# Substitutions in a nanobody against a GIY-YIG domain-containing protein

Target, from a GIY-YIG domain-containing protein: MTDKQKRKAALADYRERKVEQGIFALRCRTDDGVWVGRAQDLSKVSNRLFFTLRQDAHPHPRLQAAWNTHGAGSITFEVLEVLDPEELGLGLEREMKGRHADWVERLGAIRI

Starting nanobody (VHH): QWQLVESGGGLVQAGGSLRLSCTASGFDGDILYFAWYRQTAGNEREWVAFITLFGLESYAKSVKGRFTISRDNAKNTVYLQMNSLKPEDTAVYYCATQPSNRGYGARLHWGQGTPVTVSS

Structure prediction before any mutation:
């Protein structure tokens, strides 16, 4: 199975699961820009991001500029970490913020 | 039962190279990322590098430019190529991962470690 096929299969598997919260990355393959965000629904966040980017209306201007310059096909989406709201309960938001910051630091990424 | 098994450690002279491997088995689902840590006596484990499922890499400043992390997803195996080794790289090296679909309750999972000694 090729790397592209493995990535496609992994993304499809996550989208068929129940609602998952967590940390994600966007990468521009052409200039190696990396953006890291957090989401309450990982299965929907890529579609919402790509919709706003397509409309030239995304609130993060460096990500919008990368999309405009390099095209839609150069931006990839990856789940970095999934958090379990049933396990974390009321502490979920604190853990999401902490893990988001950790990933941003480790990847040298732009926070989104 | 999951397992992380490191190999490839040993004794090497300064300036030399080693390649560490770590194979994961028994985990449910994909392993979203692998990391390498190292530990010297009396100190906490120090992060060295990580690699994500889709190939994003990051390195601690002390090893950047000398170490290269890679993974083979078909084998669930992560590698650490360590070049230009220094005596300061002497440590027990640990492979680590967090299971992707367990949420916060999933702890960082560790291998048993593989010792590396770099002599001057």
């Amino acid at each position: 199975m090729t790397d592209k096929q493995k990535r496609k299969a992994a993304l499809a598997d996550y989208r068929e699961r129940k609602v998952e919260q967590g940390i994600f990355a966007l990468r521009c393959r052409t200039d190696d820009g990396v953006w890291v965000g957090r989401a309450q629904d990982l299965s929907k966040v890529s579609n919402r991001l790509f919709f706003t980017l397509r409309q030239d209306a995304h609130p993060h201007p460096r990500l919008q500029a990368a999309w405009n310059t390099h095209g839609a096909g150069s931006i990839t989406f990856e789940v970095l970490e999934v958090l379990d709201p049933e396990e974390l309960g009321l502490g979920l938001e604190r853990e999401m913020k902490g893990r988001h910051a950790d990933w941003v630091e480790r990847l040298g990424a732009i926070r989104i | 039962q999951w397992q992380l098994v490191e190999s490839g450690g040993g004794l090497v002279q300064a300036g030399g190279s080693l390649r560490l491997s770590c194979t994961a088995s028994g985990f449910d689902g994909d392993i979203l990322y692998f990391a390498w840590y190292r530990q010297t006596a009396g100190n906490e484990r120090e992060w060295v590098a990580f690699i994500t499922l889709f190939g994003l890499e990051s390195y601690a400043k002390s090893v950047k430019g000398r170490f290269t992390i890679s993974r083979d997803n078909a084998k669930n195996t992560v590698y650490l190529q360590m070049n230009s080794l220094k005596p300061e790289d002497t440590a027990v090296y640990y492979c680590a991962t967090q299971p992707s679909n367990r949420g916060y309750g999933a702890r960082l999972h560790w291998g048993q470690g593989t010792p590396v000694t770099v002599s001057s």

The site spanned strand residues of the target, including R27, V34 and E78 to V82, and a helical face bearing W103, R106 and L107. The binder's CDR2 reached both, with further contacts from CDR1 and CDR3. Numbering is sequential along each chain and follows no antibody scheme.

All structures and binding outcomes were computed, and none was tested experimentally. Each round modified the best design so far, termed the reference, and was compared with it.

## Round 1: L53K and L56W

In CDR2, L53 made a backbone hydrogen bond to target E78, and L56 lay against target R27, V34 and L107. With L53K and L56W, predicted binding was greatly weakened relative to the reference.

No reliable pose emerged. Tryptophan may have been too large for the leucine's niche, although lysine could also have been responsible.

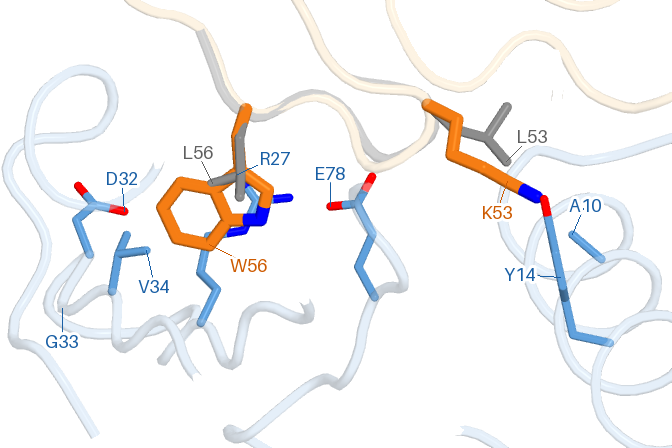
L53K and L56W laid onto the reference pose near target R27, V34 and E78, with old side chains gray, new ones orange and target residues blue. The close-ups each come from a single predicted structure, whose polar contacts are dashed; the text counts only contacts that most of the models share.

## Round 2: G105A and A106G

In CDR3, G105 grazed target E87, and A106 had no stable partner. As a result of G105A and A106G, predicted affinity was gained, and the variant became the reference.

A105 rested against target D84, and the G106 backbone hydrogen-bonded to target R99. Glycine's flexibility may have permitted that bond, but this round did not separate the two substitutions.

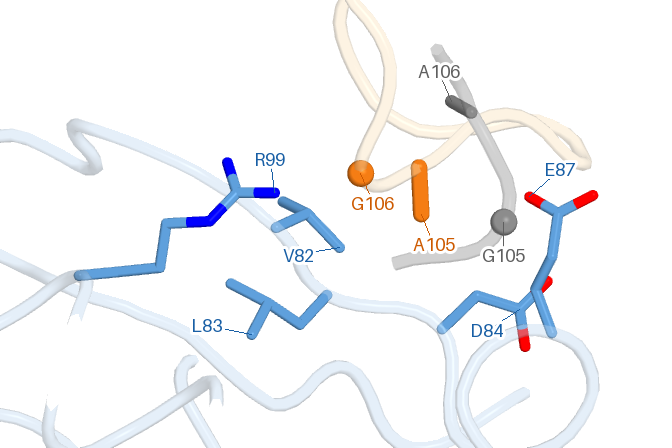
G105A and A106G near target D84, E87 and R99, with the old binder laid onto the new pose.

## Round 3: N101Y

In the new reference, N101 of CDR3 made no lasting contact. The N101Y variant was predicted to engage the target about as strongly as the reference did, and was not kept.

The tyrosine only brushed target E20, suggesting that this position offered a ring little surface to cover.

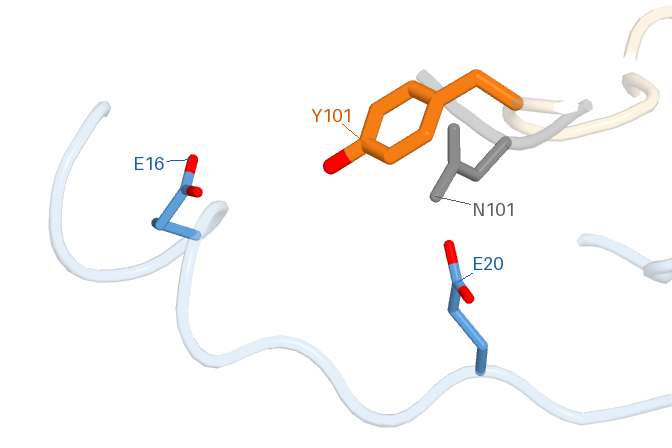
N101Y beside target E16 and E20.

## Round 4: L32I and L53R

L32 of CDR1 packed against target L80 and E81, while the binder's L53 backbone bonded to target E78. The variant with L32I and L53R was expected to show far weaker binding than the reference.

It could not be placed with confidence. As in round 1, a long cationic residue occupied position 53 and might have disturbed CDR2, but each time a second substitution accompanied it.

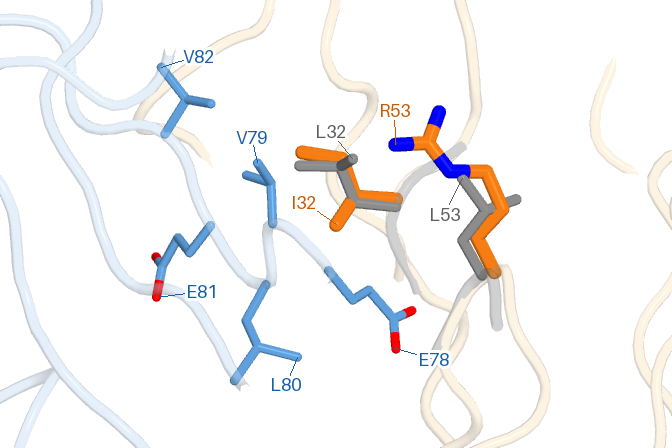
L32I and L53R beside target E78, L80 and E81.

## Round 5: L56I and N101H

Binder L56 sat among target R27, V34 and L107, whereas N101 lacked a steady partner. Against the reference, the variant with L56I and N101H was modelled to bind more weakly.

I56 kept the same neighbours and H101 stayed unengaged, but packing was lost between binder L32 and target E81, and between binder T52 and target W103. Isoleucine branches closer to the backbone and may have altered how CDR2 sat.

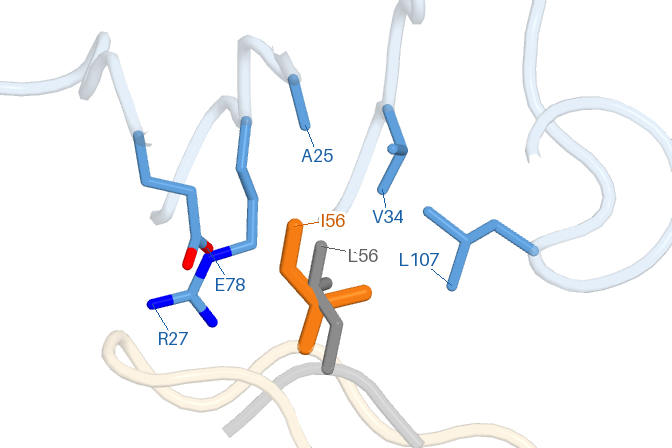
L56I among target R27, V34 and L107.

## Round 6: L32W and L56M

Binder L32 lay on target L80 and E81, and binder L56 on target R27, V34 and L107. In the mutant carrying L32W and L56M, computed binding was sharply diminished.

W32 hydrogen-bonded to target E78 and touched L80, while M56 no longer reached target V34. The pose moved, giving CDR3 new contacts with target V79 and V82, but binder Y33 and T52 both left target W103, and T52 also left L80. The added contacts apparently could not replace this hydrophobic packing.

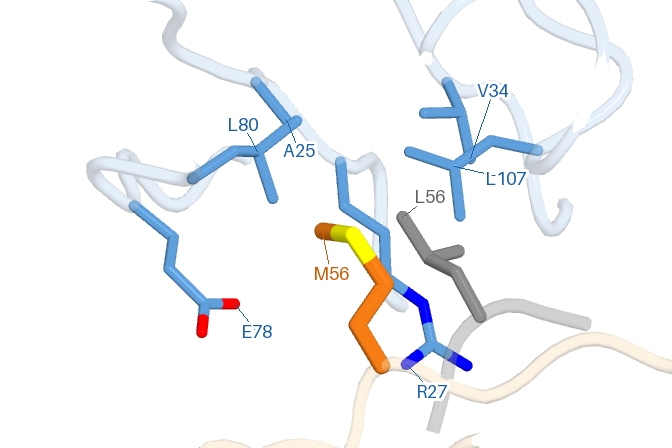
L56M among target R27, V34, L80 and L107.

## Round 7: F54K

F54 of CDR2 packed against target E78 and bonded to it through the backbone. With F54K, predicted binding was severely weakened relative to the reference.

No dependable pose was found. Although lysine could in principle pair with glutamate, the ring's broad surface probably mattered more, perhaps by holding the backbone in position.

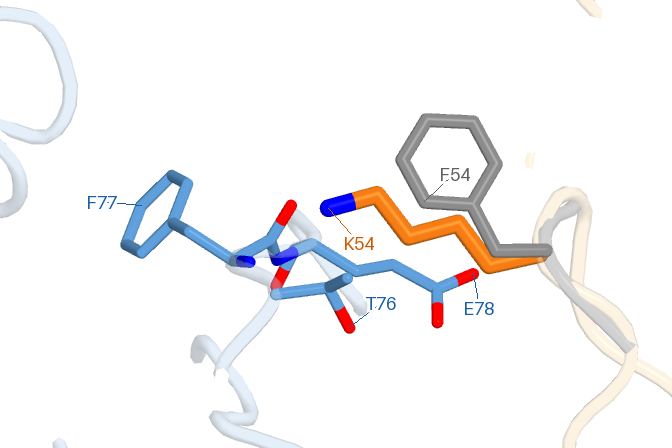
F54K laid onto the reference pose beside target T76, F77 and E78.

## Round 8: N101K and A105V

In CDR3, N101 had no regular contact and A105 touched target D84. As a result of N101K and A105V, predicted affinity was essentially neither gained nor lost, so the reference stood.

K101 remained free, V105 spread across target V82, L83 and D84, and binder S58 gained packing on target R106. The contacts did not explain why this extra packing brought no benefit.

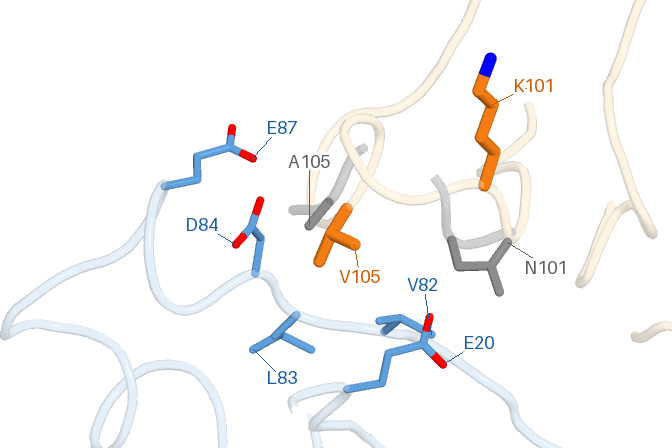
N101K and A105V near target E20, V82, L83 and D84.

## Round 9: A105D and G106K

Binder A105 rested on target D84, and the G106 backbone bonded to target R99. With A105D and G106K, the binder was predicted to engage the target less strongly than the reference did.

D105 lost contact, possibly repelled by target D84. K106 formed a salt bridge with target E81 but approached the like-charged R99. The pose shifted, adding hydrogen bonds elsewhere at the expense of packing by binder L32 and T52, a trade resembling round 6.

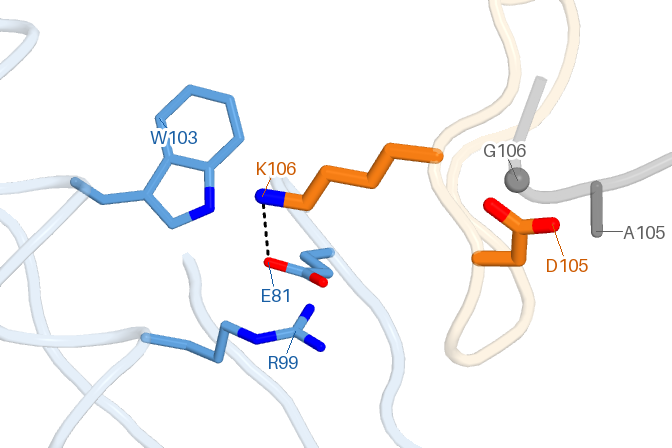
A105D and G106K near target E81, R99 and W103, with the old binder laid onto the new pose.

## Round 10: Y33D and G106R

Y33 of CDR1 lay against target W103, and binder G106 bonded to target R99. The variant with Y33D and G106R was expected to bind much more weakly than the reference.

Its placement was uncertain. Aspartate removed an aromatic contact and put negative charge near target E81, while arginine may have been repelled by target R99. Either could have contributed.

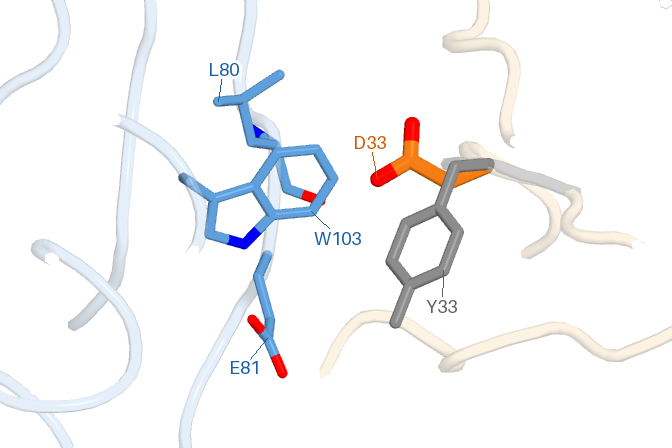
Y33D laid onto the reference pose near target L80, E81 and W103.

## Round 11: Q98G

Q98 of CDR3 packed against target E81 and hydrogen-bonded to the backbone of target V82. The Q98G variant and the reference were modelled to bind about equally, and glutamine was retained.

G98 made no steady contact, and binder A105 lost its packing on target D84. These interactions seemed dispensable in this background.

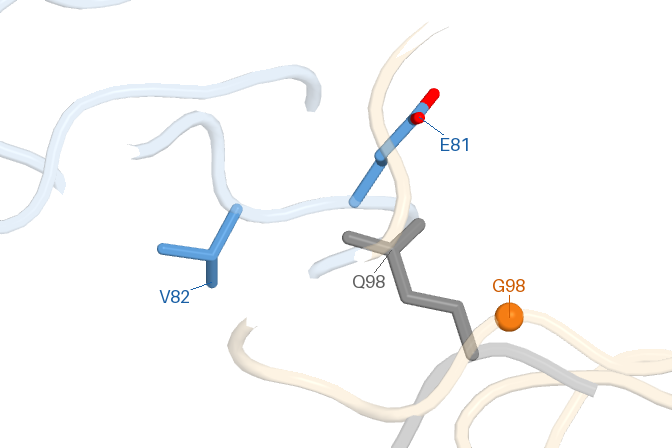
Q98G beside target E81 and V82.

## Round 12: S58A

S58 of CDR2 hydrogen-bonded to the backbone of target R106. In mutant S58A, predicted binding was enhanced, and the substitution was carried forward.

A58 packed against target R106, and binder A105 gained contact with target V82. A small nonpolar group probably suited this spot better than a hydroxyl, which must shed water to form its bond.

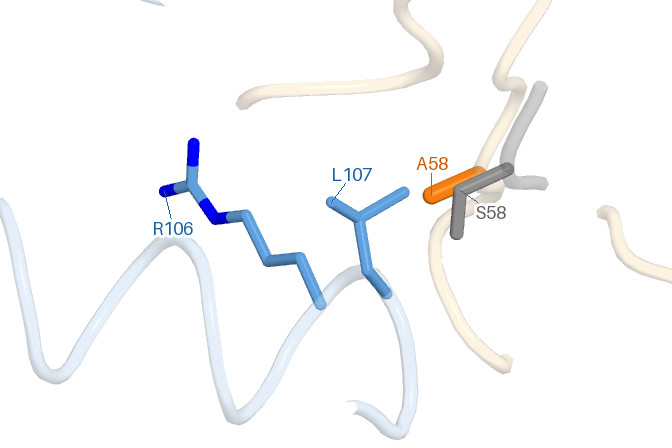
S58A beside target R106 and L107.

## Round 13: Q98H and G103S

In the updated reference, binder Q98 only skimmed target E81, V82 and R99, and G103 had no stable contact. With Q98H and G103S, predicted binding improved, and both entered the reference.

H98 packed against target E81 and hydrogen-bonded to the V82 backbone, whereas S103 stayed unengaged. The more rigid histidine was the likelier contributor, although serine could have influenced the loop's shape.

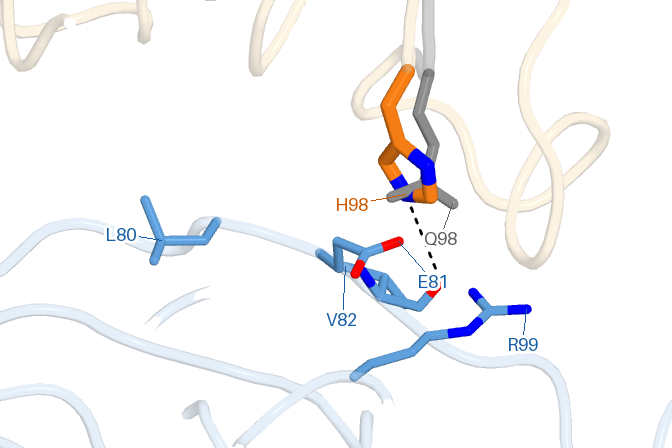
Q98H near target E81, V82 and R99.

## Round 14: A58D and G106Y

Binder A58 touched target R106, and G106 now shared a backbone-to-backbone hydrogen bond with target V82. As a result of A58D and G106Y, much of the predicted affinity was lost.

No convincing pose remained. Burying aspartate may have been costly even beside an arginine, and tyrosine may have crowded or reshaped CDR3.

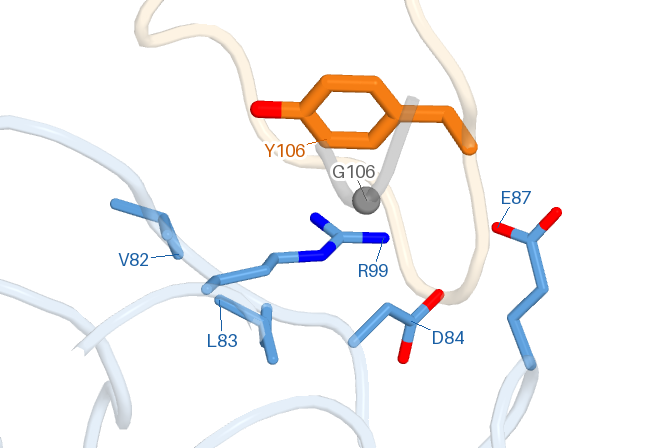
G106Y laid onto the reference pose near target V82, E87 and R99.

## Round 15: A105G

A105 of CDR3 lay against target V82. The A105G variant, which restored the starting residue, was predicted to engage the target more strongly than the reference did, and replaced it.

G105 only grazed target D84 and E87, and binder G106 lost its bond to target V82. However, binder L32 gained packing on target L80, and binder Y33 and R102 hydrogen-bonded to target E81 and the V19 backbone, respectively. A more flexible loop may have let these residues settle. In hindsight, this pointed to A106G as the useful part of round 2, although the background had changed.

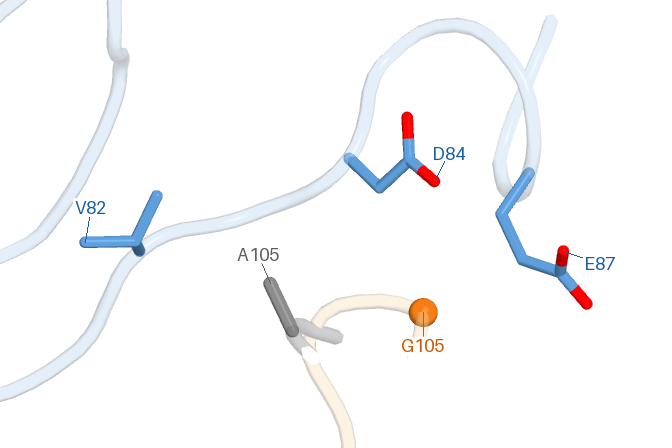
A105G beside target V82, D84 and E87.

## Round 16: G105Q and R107K

In CDR3, G105 lightly touched target D84 and E87, and R107 formed a salt bridge with that glutamate. The variant with G105Q and R107K was expected to show weaker binding than the reference.

Q105 added no firm contact, and K107 kept the salt bridge, but binder Y33 lost its hydrogen bond and packing with target E81. The cost therefore seemed to arise indirectly, at CDR1.

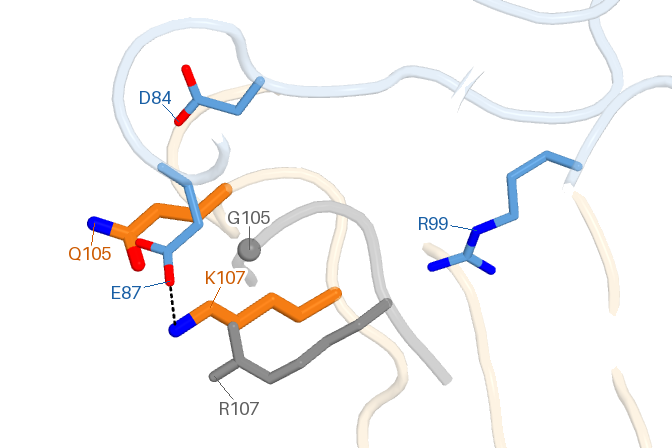
G105Q and R107K near target D84, E87 and R99.

## Round 17: G105N

Binder G105 made only glancing contact with target D84 and E87. Against the reference, the G105N variant was modelled to bind more weakly.

N105 packed against target E87, yet the bond from binder Y33 to target E81 again disappeared. This single substitution supported the inference that glycine at 105 helped by accommodating contacts elsewhere.

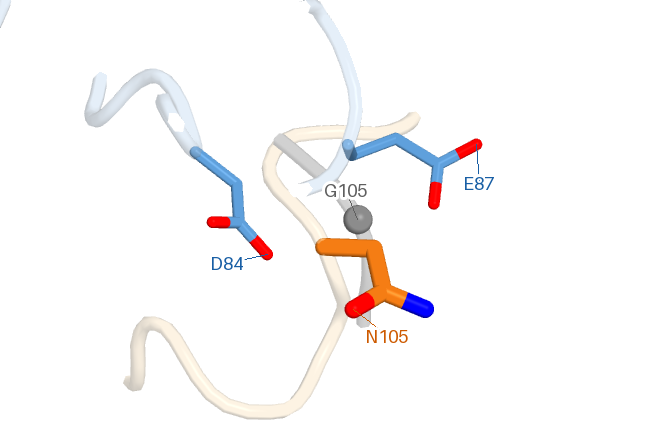
G105N beside target D84 and E87.

## The design with S58A, Q98H, G103S and A106G

The round 15 variant ranked best overall, with predicted binding far better than that of the starting nanobody.

Final sequence: QWQLVESGGGLVQAGGSLRLSCTASGFDGDILYFAWYRQTAGNEREWVAFITLFGLEAYAKSVKGRFTISRDNAKNTVYLQMNSLKPEDTAVYYCATHPSNRSYGGRLHWGQGTPVTVSS

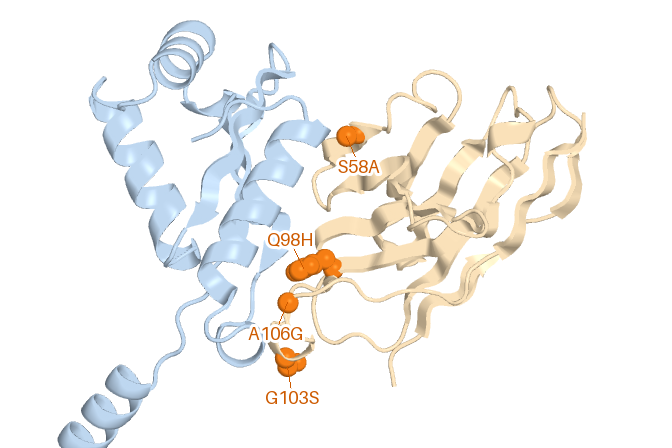
The final complex, with the target pale blue, the binder pale orange and side chains that differ from the start as orange spheres.

## What the predictions favored

On the target's helical face, the predictions favored aromatic and small nonpolar residues: binder Y33 and F50 against target W103, and binder W47, F50 and A58 against target R106. Along the strands, they favored leucines at binder positions 32 and 56, phenylalanine at 54, and hydrogen bonds from T52 and the CDR2 backbone to target E78 and R27. The roles of binder W47, F50 and T52 rested on modelled contacts alone.

In CDR3, the preferred arrangement combined H98 against target E81 and V82, glycines at 105 and 106, and R107 paired with target E87. Position 101 tolerated tyrosine or lysine without evident benefit.

The predictions disfavored lysine at binder position 54 and asparagine at 105. Paired substitutions also argued, less directly, against charge at 33, 53 or 58, bulk at 106, and reshaping the leucines at 32 and 56. Variants that added hydrogen bonds while losing packing on target L80 and W103 ranked below their reference.